The target is YajC, a subunit of the Sec translocon accessory complex, from a Gemmatimonadota bacterium. The starting design is an antibody Fv, with residues numbered sequentially along each chain rather than by an antibody scheme. All structures and binding effects described here are computed, not measured.

Target sequence: MIAIVFIFYFLLIRPQRKEQKRQQEMIQNIRTGDEVVTSGGIVGEVIRADPDRLIIRTAGESKIAVERIRVSRKIEVGEKQR

Starting design: VH: QVQLVQSGAEVKKPGASVKLSCKASGYTFLRYDIHWVRQAPGQSLEWLGWIKPRNGNTQYSQKFQDRVTITRDTSARTSYMELSSLRSGDTAVYFCARLDIGDGKYILDYWGKGTLVTVSS VL: DIQMTQSPDSLAVSLGERATINCKSSQSLDLEQFGLNFLAWYQQKPGQPPKVLIYWKGNRASGVPDRFSASGSGTDFTLTISSLQAADVAVYYCHQSWTSRQTFGQGTKVEIK

The two are predicted to dock like this:
């Protein structure tokens, strides 16, 4: 019983917490010029980065406000779309 | 110190192509877009296009989109602009410039010295 | 594409006098909800590349003297040199970055009368 709990922690819980920490650091470090993908799948370039929200420019030249915590990822340097 | 070093002057005949270079130094090349702007003698600035070094995406002026190609070489930290089917009206100084969008500024903060292209018959 | 029209095309002003340059865009450059606009002013002296003066209709770039100021909103913008100096003889351009296809105005040449 005790060994199964330790195995569960090492295999399942610890990786989840590490990923959550990476996500929090990514969100805190978003700055203007970054290209981001929102939780809803909208892709845009950050044109202003406020503490609680971002203003992003989309492909249609629309400028929208998105909560900073709603960003799912930054598009990495060199990453191609499609 | 941020620098954009452009290639030397070129003399071309009508119908030829020219490929100009713009080498960046003193900053993280992949983080700033490169814009190309030209100016014929005594004339206004004409925006030609930009390239995003991180993925190679470009946007061109509607006037020049059929003749201009902007590329980059990330390992050389260099952008290139090629203009084809040259005519005498393409005689101009061609600038490259870095776009700074920090805090939403959207300004061309550093410019190369420009490259003179002369098209003569 | 957004058209940028400057007036006048050239301007002669006595030393120490005020110079005023107007720029009109074919559509609004303001993002009022967020206090942004997408207009900038550039100065170009003979034989030199352009240099940014003012962005966001009033923020002076580093090293730009406070005799340069800008105003306006929507589609109508103004650059003012409150007391013209010899070093200010140049061509001045407005520039929009609202769209990905950016545009410059045709330029205004400022000379000493």
């Amino acid at each position: 019983m005790i060994a199964i709990v330790f195995i569960f922690y090492f295999l399942l819980i610890r990786p989840q917490r590490k990923e959550q920490k990476r996500q929090q650091e990514m969100i805190q470090n978003i700055r203007t010029g970054d290209e981001v993908v929102t939780s809803g799948g909208i892709v845009g370039e950050v044109i202003r980065a406020d503490p609680d929200r971002l203003i992003i420019r989309t492909a249609g030249e629309s400028k929208i406000a998105v909560e900073r915590i709603r960003v799912s990822r930054k598009i990495e340097v060199g990453e191609k779309q499609r | 110190q941020v620098q954009l070093v452009q290639s030397g002057a070129e003399v071309k005949k009508p119908g030829a192509s020219v490929k100009l270079s713009c080498k960046a130094s003193g900053y993280t090349f992949l983080r700033y877009d490169i814009h190309w702007v030209r100016q014929a003698p005594g004339q206004s600035l004409e925006w030609l296009g930009w390239i995003k070094p991180r993925n190679g995406n470009t946007q061109y002026s509607q006037k020049f989109q059929d003749r201009v190609t902007i590329t980059r070489d990330t390992s050389a930290r260099t952008s290139y602009m090629e203009l084809s089917s040259l005519r005498s009206g393409d005689t101009a100084v061609y600038f490259c410039a870095r776009l700074d969008i920090g805090d939403g500024k959207y300004i061309l903060d550093y410019w190369g010295k420009g490259t003179l292209v002369t098209v003569s018959s | 594409d957004i058209q940028m029209t400057q007036s006048p095309d050239s301007l002669a002003v006595s030393l120490g006098e005020r110079a005023t340059i107007n720029c009109k865009s074919s559509q609004s450059l303001d993002l009022e909800q967020f206090g942004l606009n997408f207009l900038a002013w550039y100065q170009q002296k003979p034989g030199q590349p352009p240099k940014v003066l003012i962005y966001w209709k009033g923020n002076r770039a580093s090293g730009v003297p406070d005799r340069f100021s800008a105003s306006g909103s929507g589609t109508d913008f103004t650059l003012t040199i409150s007391s013209l100096q010899a070093a200010d003889v140049a061509v001045y351009y407005c520039h929009q970055s609202w769209t990905s296809r950016q545009t410059f105005g045709q330029g205004t040449k400022v000379e000493i009368k």

The Fv sits across the target's strands and adjoining loops. Heavy-chain Lys52 and Arg54 form salt bridges with the target's Glu45, while heavy-chain Ile101 and Tyr106 rest on the stretch around its Thr32 and Ile47. Light-chain Phe34 lies against the target's Arg53, Ile55 and Ala65. Light-chain Ser97, Trp98 and Ser100 use their backbones to hydrogen-bond along the target's Arg57, Glu61 and Lys63.

## Round 1: both chains

Heavy-chain R31G and G104I, with light-chain F34Y and T99Q, make the design bind much worse in the prediction. The variant has no reliable pose, so only the old contacts offer clues. Heavy-chain Arg31 forms a salt bridge with the target's Asp34, which glycine cannot do. Heavy-chain Gly104 bonds backbone to backbone with the target's Ile47, an approach that a branched side chain might hinder. The starting design remains the working design.

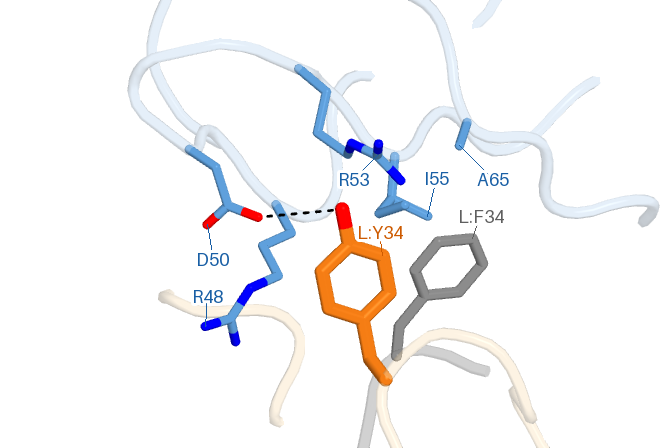
Light-chain F34Y near the target's Arg48, Arg53, Ile55 and Ala65, with the old side chain gray, the new one orange and target residues blue. Throughout, dashed lines are the polar contacts of just the one model drawn; the text goes by what most predictions agree on, which may be fewer bonds.

## Round 2: CDR-H2 and CDR-L1

Applied to the working design, heavy-chain R54F with light-chain F34R and L36R strongly disfavors predicted binding. Again, no dependable pose emerges. Phenylalanine cannot reproduce the salt bridge from heavy-chain Arg54 to the target's Glu45. The light-chain mutations put positive charges where hydrophobic side chains lie against the target's Arg53 and Arg48, so repulsion is a plausible contributor. None is kept.

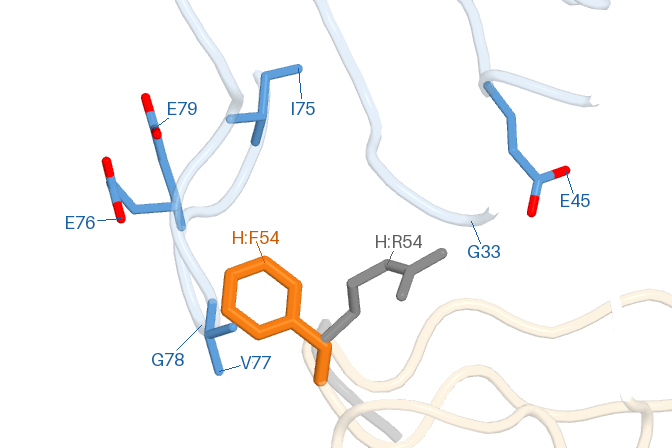
Heavy-chain R54F, with the variant laid onto the earlier design's pose, near the target's Gly33, Glu45, Val77 and Gly78.

## Round 3: CDR-H2, CDR-H3 and CDR-L1

With heavy-chain N57R, I101M and Y106H and light-chain L36M, the binder is predicted to bind more strongly than the working design. Heavy-chain Asn57 has no lasting contact, whereas the longer, positive arginine reaches the target's Glu35 and forms a salt bridge.

In CDR-H3, Met101 shifts its packing from the target's Glu45 to Ile47 and adds a backbone hydrogen bond to Thr32. The binder's His106 gives up tyrosine's contacts with Glu45 and Arg57 but hydrogen-bonds to the backbone of Ile47. Light-chain Met36 rests on the target's Arg48 as leucine does.

The new charge pair and the fit around Ile47 may together outweigh the losses, which include heavy-chain Arg54's bridge to Glu45. All four mutations enter the working design.

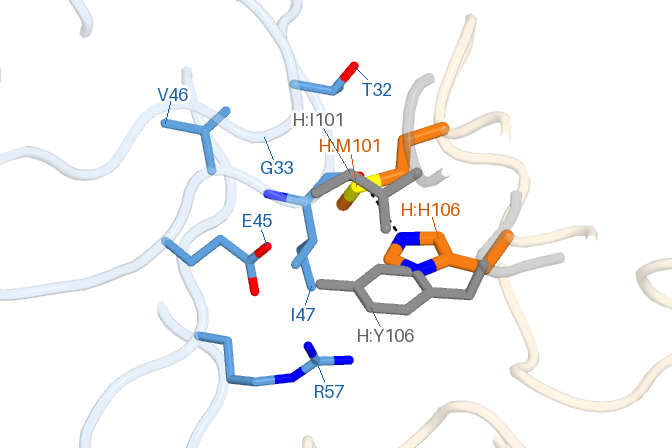
Heavy-chain I101M and Y106H beside the target's Thr32, Gly33, Glu45, Ile47 and Arg57.

## Round 4: charged side chains

The variant carrying heavy-chain R57K and light-chain L31R, S97D and S100D is expected to associate far less readily than the working design. Its placement is too uncertain to read contacts from. Light-chain Arg31 would bring positive charge to the target's Lys63, and light-chain Asp100 negative charge to its Glu61. Either could repel, and the shorter heavy-chain Lys57 may reach the target's Glu35 less well. The working design stands.

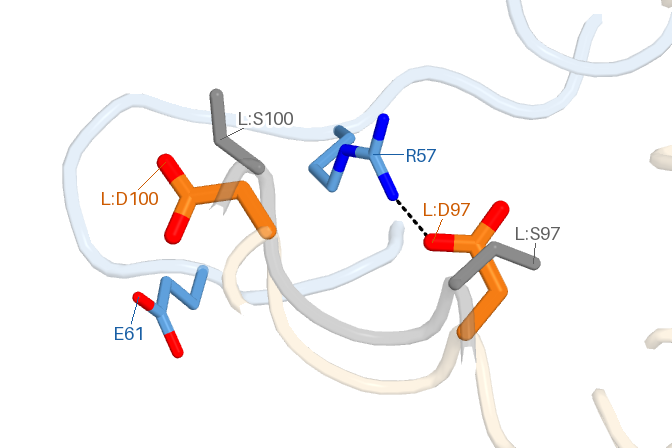
Light-chain S100D and S97D with the target's Arg57 and Glu61.

## Round 5: small polar side chains

Heavy-chain D103N with light-chain E32S and S100T leaves predicted binding about where it is. Heavy-chain position 103 and light-chain position 32 make no sustained contact before or after. Light-chain Thr100 keeps the backbone bond to the target's Glu61, adds a side-chain hydrogen bond to it, and packs against Arg57 and Glu61. These extra contacts bring no evident gain, and the mutations are not carried forward.

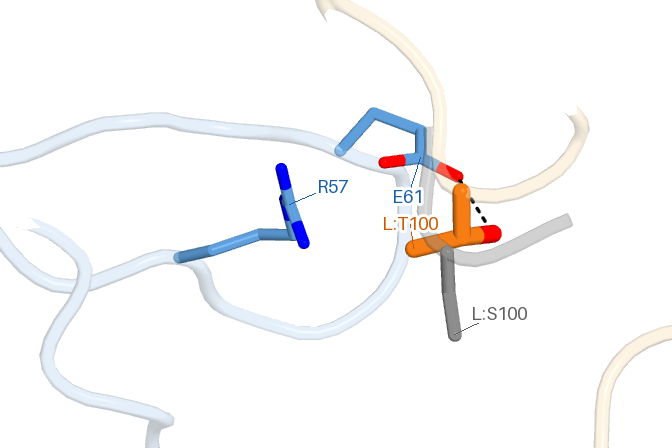
Light-chain S100T beside the target's Arg57 and Glu61.

## Round 6: CDR-L1 and CDR-L3

If light-chain F34H and S100R are made, the prediction is that binding improves. Light-chain His34 still touches the target's Ile55 but loses phenylalanine's packing on Arg53 and Ala65.

Light-chain Arg100 retains the backbone bond to the target's Glu61, reaches Glu45 for a salt bridge, and hydrogen-bonds to the backbone of Arg57. It also sits near Arg57's positive charge, a cost that the neighboring glutamates may offset. The contacts point to the arginine as the likelier contributor, though this round cannot separate the two. Both mutations are adopted.

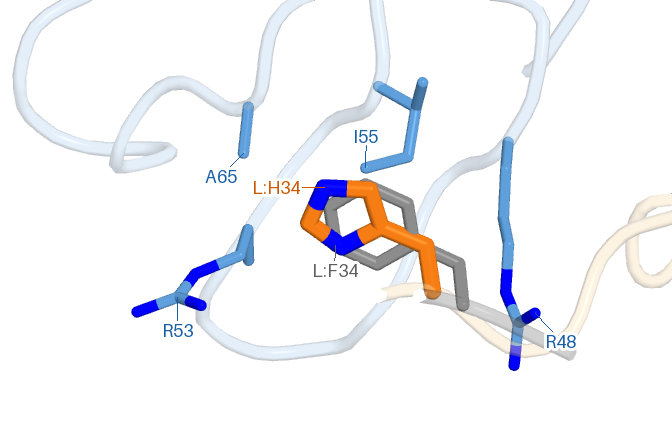
Light-chain F34H with the target's Arg48, Arg53, Ile55 and Ala65.

## Round 7: aromatic side chains

Heavy-chain R31W and L99F, together with light-chain H34F, make the design a better binder in the model. Heavy-chain Arg31 lies against the target's own Arg31. Tryptophan preserves that packing without the like charge, and its broad ring is a good general partner for arginine.

Restoring light-chain Phe34 recovers the contact with the target's Ala65, although the backbone bond to Arg48 goes. Heavy-chain position 99 has no regular target contact as either residue, so any effect is probably indirect. Light-chain Arg100 now pairs with Glu61 rather than Glu45. This variant becomes the working design.

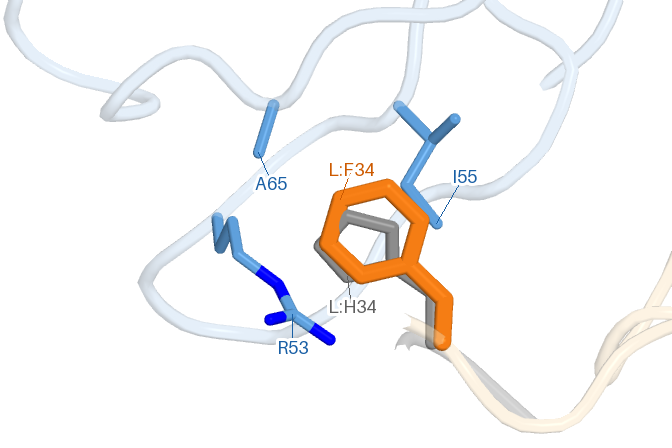
Light-chain H34F against the target's Arg53, Ile55 and Ala65.

## Round 8: three loops

Introducing heavy-chain W31R and R57N with light-chain W98F and R100G disfavors computed binding. The like-charge pairing with the target's Arg31 returns, and heavy-chain Asn57 offers only a hydrogen bond to Glu35 in place of a salt bridge. Light-chain Phe98 loses the backbone bond to the target's Arg57, while Gly100 keeps only its backbone bond to Glu61. Poorer charge matching is a reasonable reading, and the set is dropped.

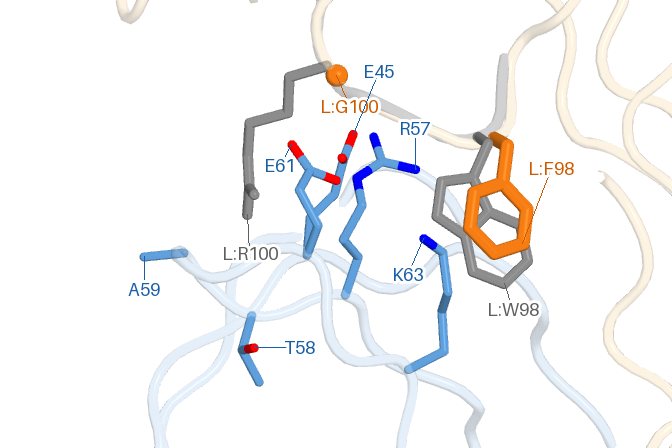
Light-chain R100G and W98F near the target's Arg57, Thr58, Glu61 and Lys63.

## Round 9: light-chain positions 31 and 97

With light-chain L31E and S97I, the binder is expected to bind more weakly than the working design. Light-chain Leu31 packs on the target's Lys63. Glutamate might seem a natural partner for that lysine, but it makes no stable contact, suggesting that lysine's hydrocarbon stem is the useful surface here. Light-chain Ile97 keeps the backbone bond to the target's Arg57, so its contacts reveal no cost. Neither mutation is retained.

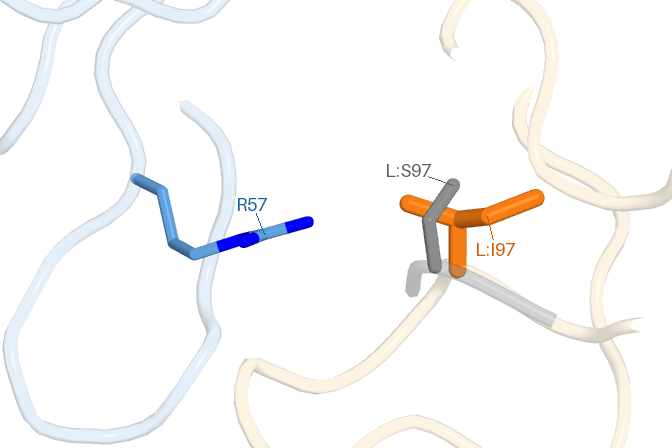
Light-chain S97I next to the target's Arg57.

## Round 10: four loops

The variant with heavy-chain Y32F, K52R and G104Y and light-chain T99S associates less readily in the prediction. Heavy-chain Arg52 keeps the salt bridge to the target's Glu45 but loses lysine's packing on Glu35 and Glu45. Heavy-chain Phe32 loses a marginal contact, and light-chain Ser99 only grazes the target's Glu61.

Heavy-chain Tyr104 gains packing on the target's Arg48 and a hydrogen bond to Asp50, yet heavy-chain Met101 comes off Ile47. Gains at the edge may not repay a looser center. The working design is unchanged.

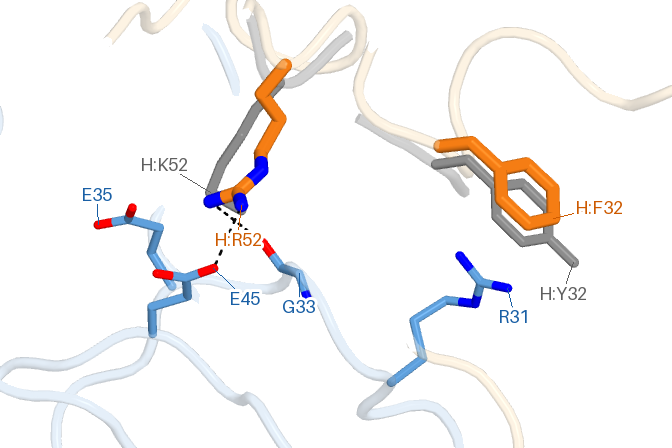
Heavy-chain K52R and Y32F with the target's Arg31, Gly33, Glu35 and Glu45.

## Round 11: CDR-H3

Heavy-chain M101V and H106I push predicted binding sharply downward. Heavy-chain Val101 still touches the target's Thr32 and Ile47, but Ile106 loses both histidine's packing on Ile47 and its hydrogen bond to that residue's backbone. Tyrosine and histidine each supply a ring and a polar group at this position, and isoleucine supplies neither. That is the likelier explanation, though valine may share the cost. Both are discarded.

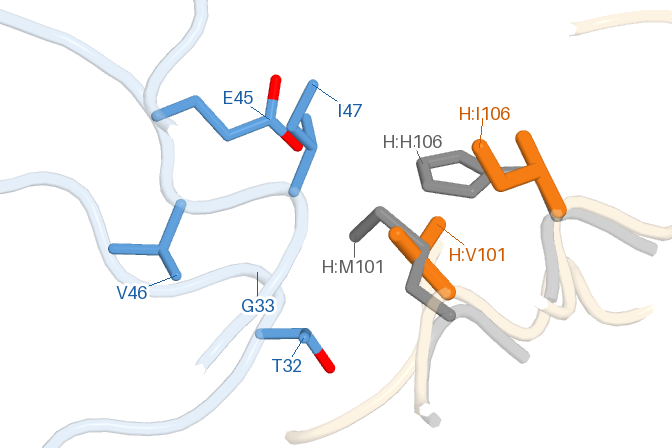
Heavy-chain M101V and H106I beside the target's Thr32, Glu45 and Ile47.

## Round 12: CDR-H2 and CDR-L3

With heavy-chain K52H and R57H and light-chain T99R and R100A, binding would probably be badly compromised, according to the model. The histidines still touch the target's Glu45 and Glu35, but these shorter, mostly neutral side chains form no salt bridges.

Light-chain Ala100 loses the bridge to the target's Glu61, and Arg99 next door merely packs on that glutamate. Light-chain Ser97 and Trp98 also lose their backbone bonds to the target's Arg57. Exact placement of positive charge appears to matter. Nothing is carried forward.

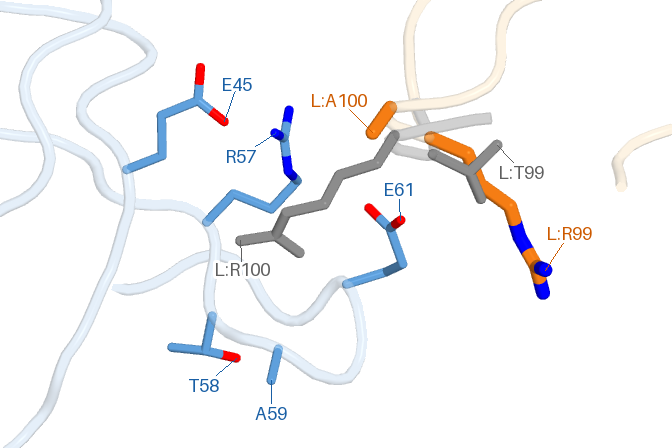
Light-chain R100A and T99R near the target's Glu45, Arg57 and Glu61.

## Round 13: three loops

Heavy-chain D33R and R54L, with light-chain S97L and W98N, make the design bind worse by prediction. Heavy-chain Arg33 turns a like-charge encounter with the target's Glu45 into a salt bridge. However, heavy-chain Leu54 trades arginine's bridge to Asp34 for packing on Val77.

Light-chain Leu97 and Asn98 preserve their backbone bonds, but asparagine replaces tryptophan's packing on the target's Lys63 with a hydrogen bond. The losses may mask a useful change at heavy-chain position 33. The set is not adopted.

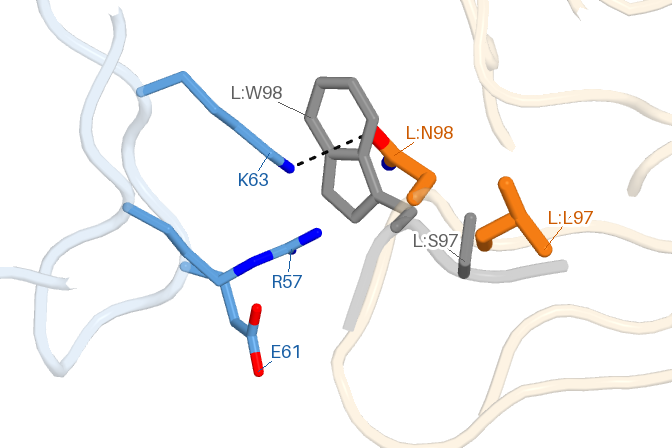
Light-chain W98N and S97L along the target's Arg57, Glu61 and Lys63.

## Round 14: light-chain positions 34 and 97

Applied to the working design, light-chain F34L and S97Y disfavor modelled binding. Light-chain Leu34 holds the target's Ile55 and gains a backbone bond to Arg48, but no longer reaches Ala65. Light-chain Tyr97 adds nothing to the existing backbone bond. Further away, heavy-chain Lys52 loses contacts with the target's Gly33, Glu35 and Glu45, hinting at a shift in how the Fv sits. The working design stays.

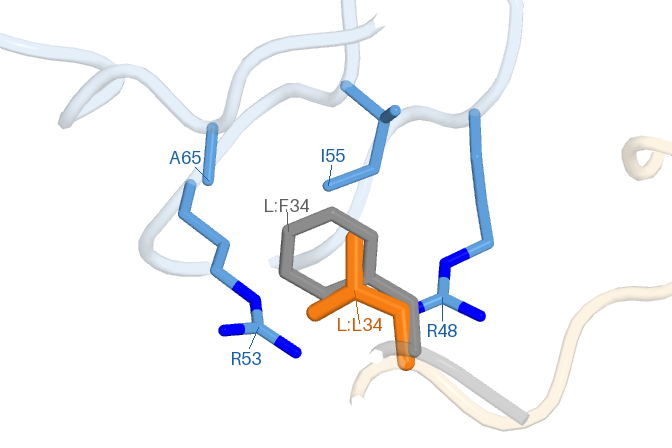
Light-chain F34L with the target's Arg48, Arg53, Ile55 and Ala65.

## Round 15: CDR-H1 and CDR-L3

With heavy-chain Y32D and light-chain R100S, the binder is computed to bind more weakly than the working design. Heavy-chain Asp32 loses tyrosine's faint contact with the target's Arg31 and forms no salt bridge. Light-chain Ser100 hydrogen-bonds to the target's Glu61, but gives up the charge pairing and the bonds to the backbones of Arg57 and Thr58. This fits a preference for arginine's reach, and neither mutation is kept.

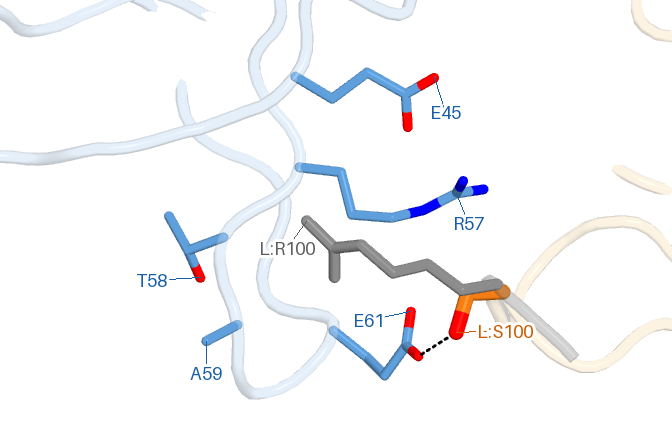
Light-chain R100S near the target's Arg57, Thr58 and Glu61.

## The final design

The best design is the one from round 7. It carries heavy-chain R31W, N57R, L99F, I101M and Y106H, and light-chain L36M and S100R. It is predicted to bind far better than the start, with moderate confidence in the modelled interface.

Final design: VH: QVQLVQSGAEVKKPGASVKLSCKASGYTFLWYDIHWVRQAPGQSLEWLGWIKPRNGRTQYSQKFQDRVTITRDTSARTSYMELSSLRSGDTAVYFCARFDMGDGKHILDYWGKGTLVTVSS VL: DIQMTQSPDSLAVSLGERATINCKSSQSLDLEQFGMNFLAWYQQKPGQPPKVLIYWKGNRASGVPDRFSASGSGTDFTLTISSLQAADVAVYYCHQSWTRRQTFGQGTKVEIK

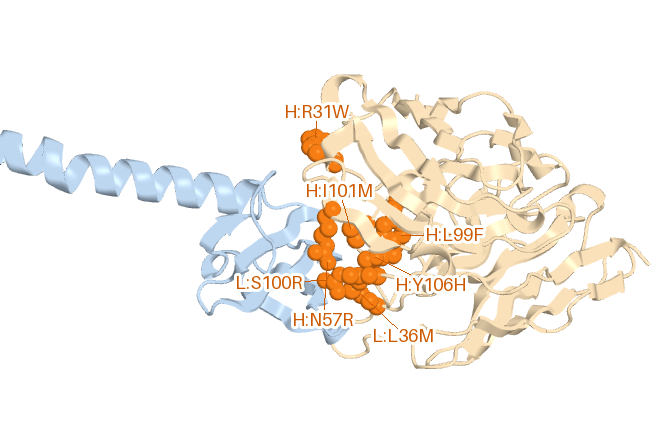
The whole final complex, with the target pale blue, the binder pale orange and side chains that differ from the start as orange spheres.

## What this target wants

Because every round combines mutations, these preferences are inferences. The predictions favor long, positive side chains facing the target's acidic residues: heavy-chain Lys52 at Glu45, Arg54 at Asp34 and Arg57 at Glu35, and light-chain Arg100 at Glu61. Around the target's Ile47, they favor hydrophobic packing from heavy-chain Met101 and a hydrogen-bonding ring such as heavy-chain His106.

The target's Arg31, Arg48 and Lys63 seem best met by uncharged packing, from heavy-chain Trp31 and light-chain Met36, Leu31 and Trp98. Light-chain Phe34 covers Ile55 and Ala65, and the CDR-L3 backbone follows Arg57, Glu61 and Lys63.

The predictions discourage charged replacements for the hydrophobic CDR-L1 residues, shortening the salt-bridging side chains, and adding bulk at light-chain Ser97 or heavy-chain Gly104, where every variant tried fares worse.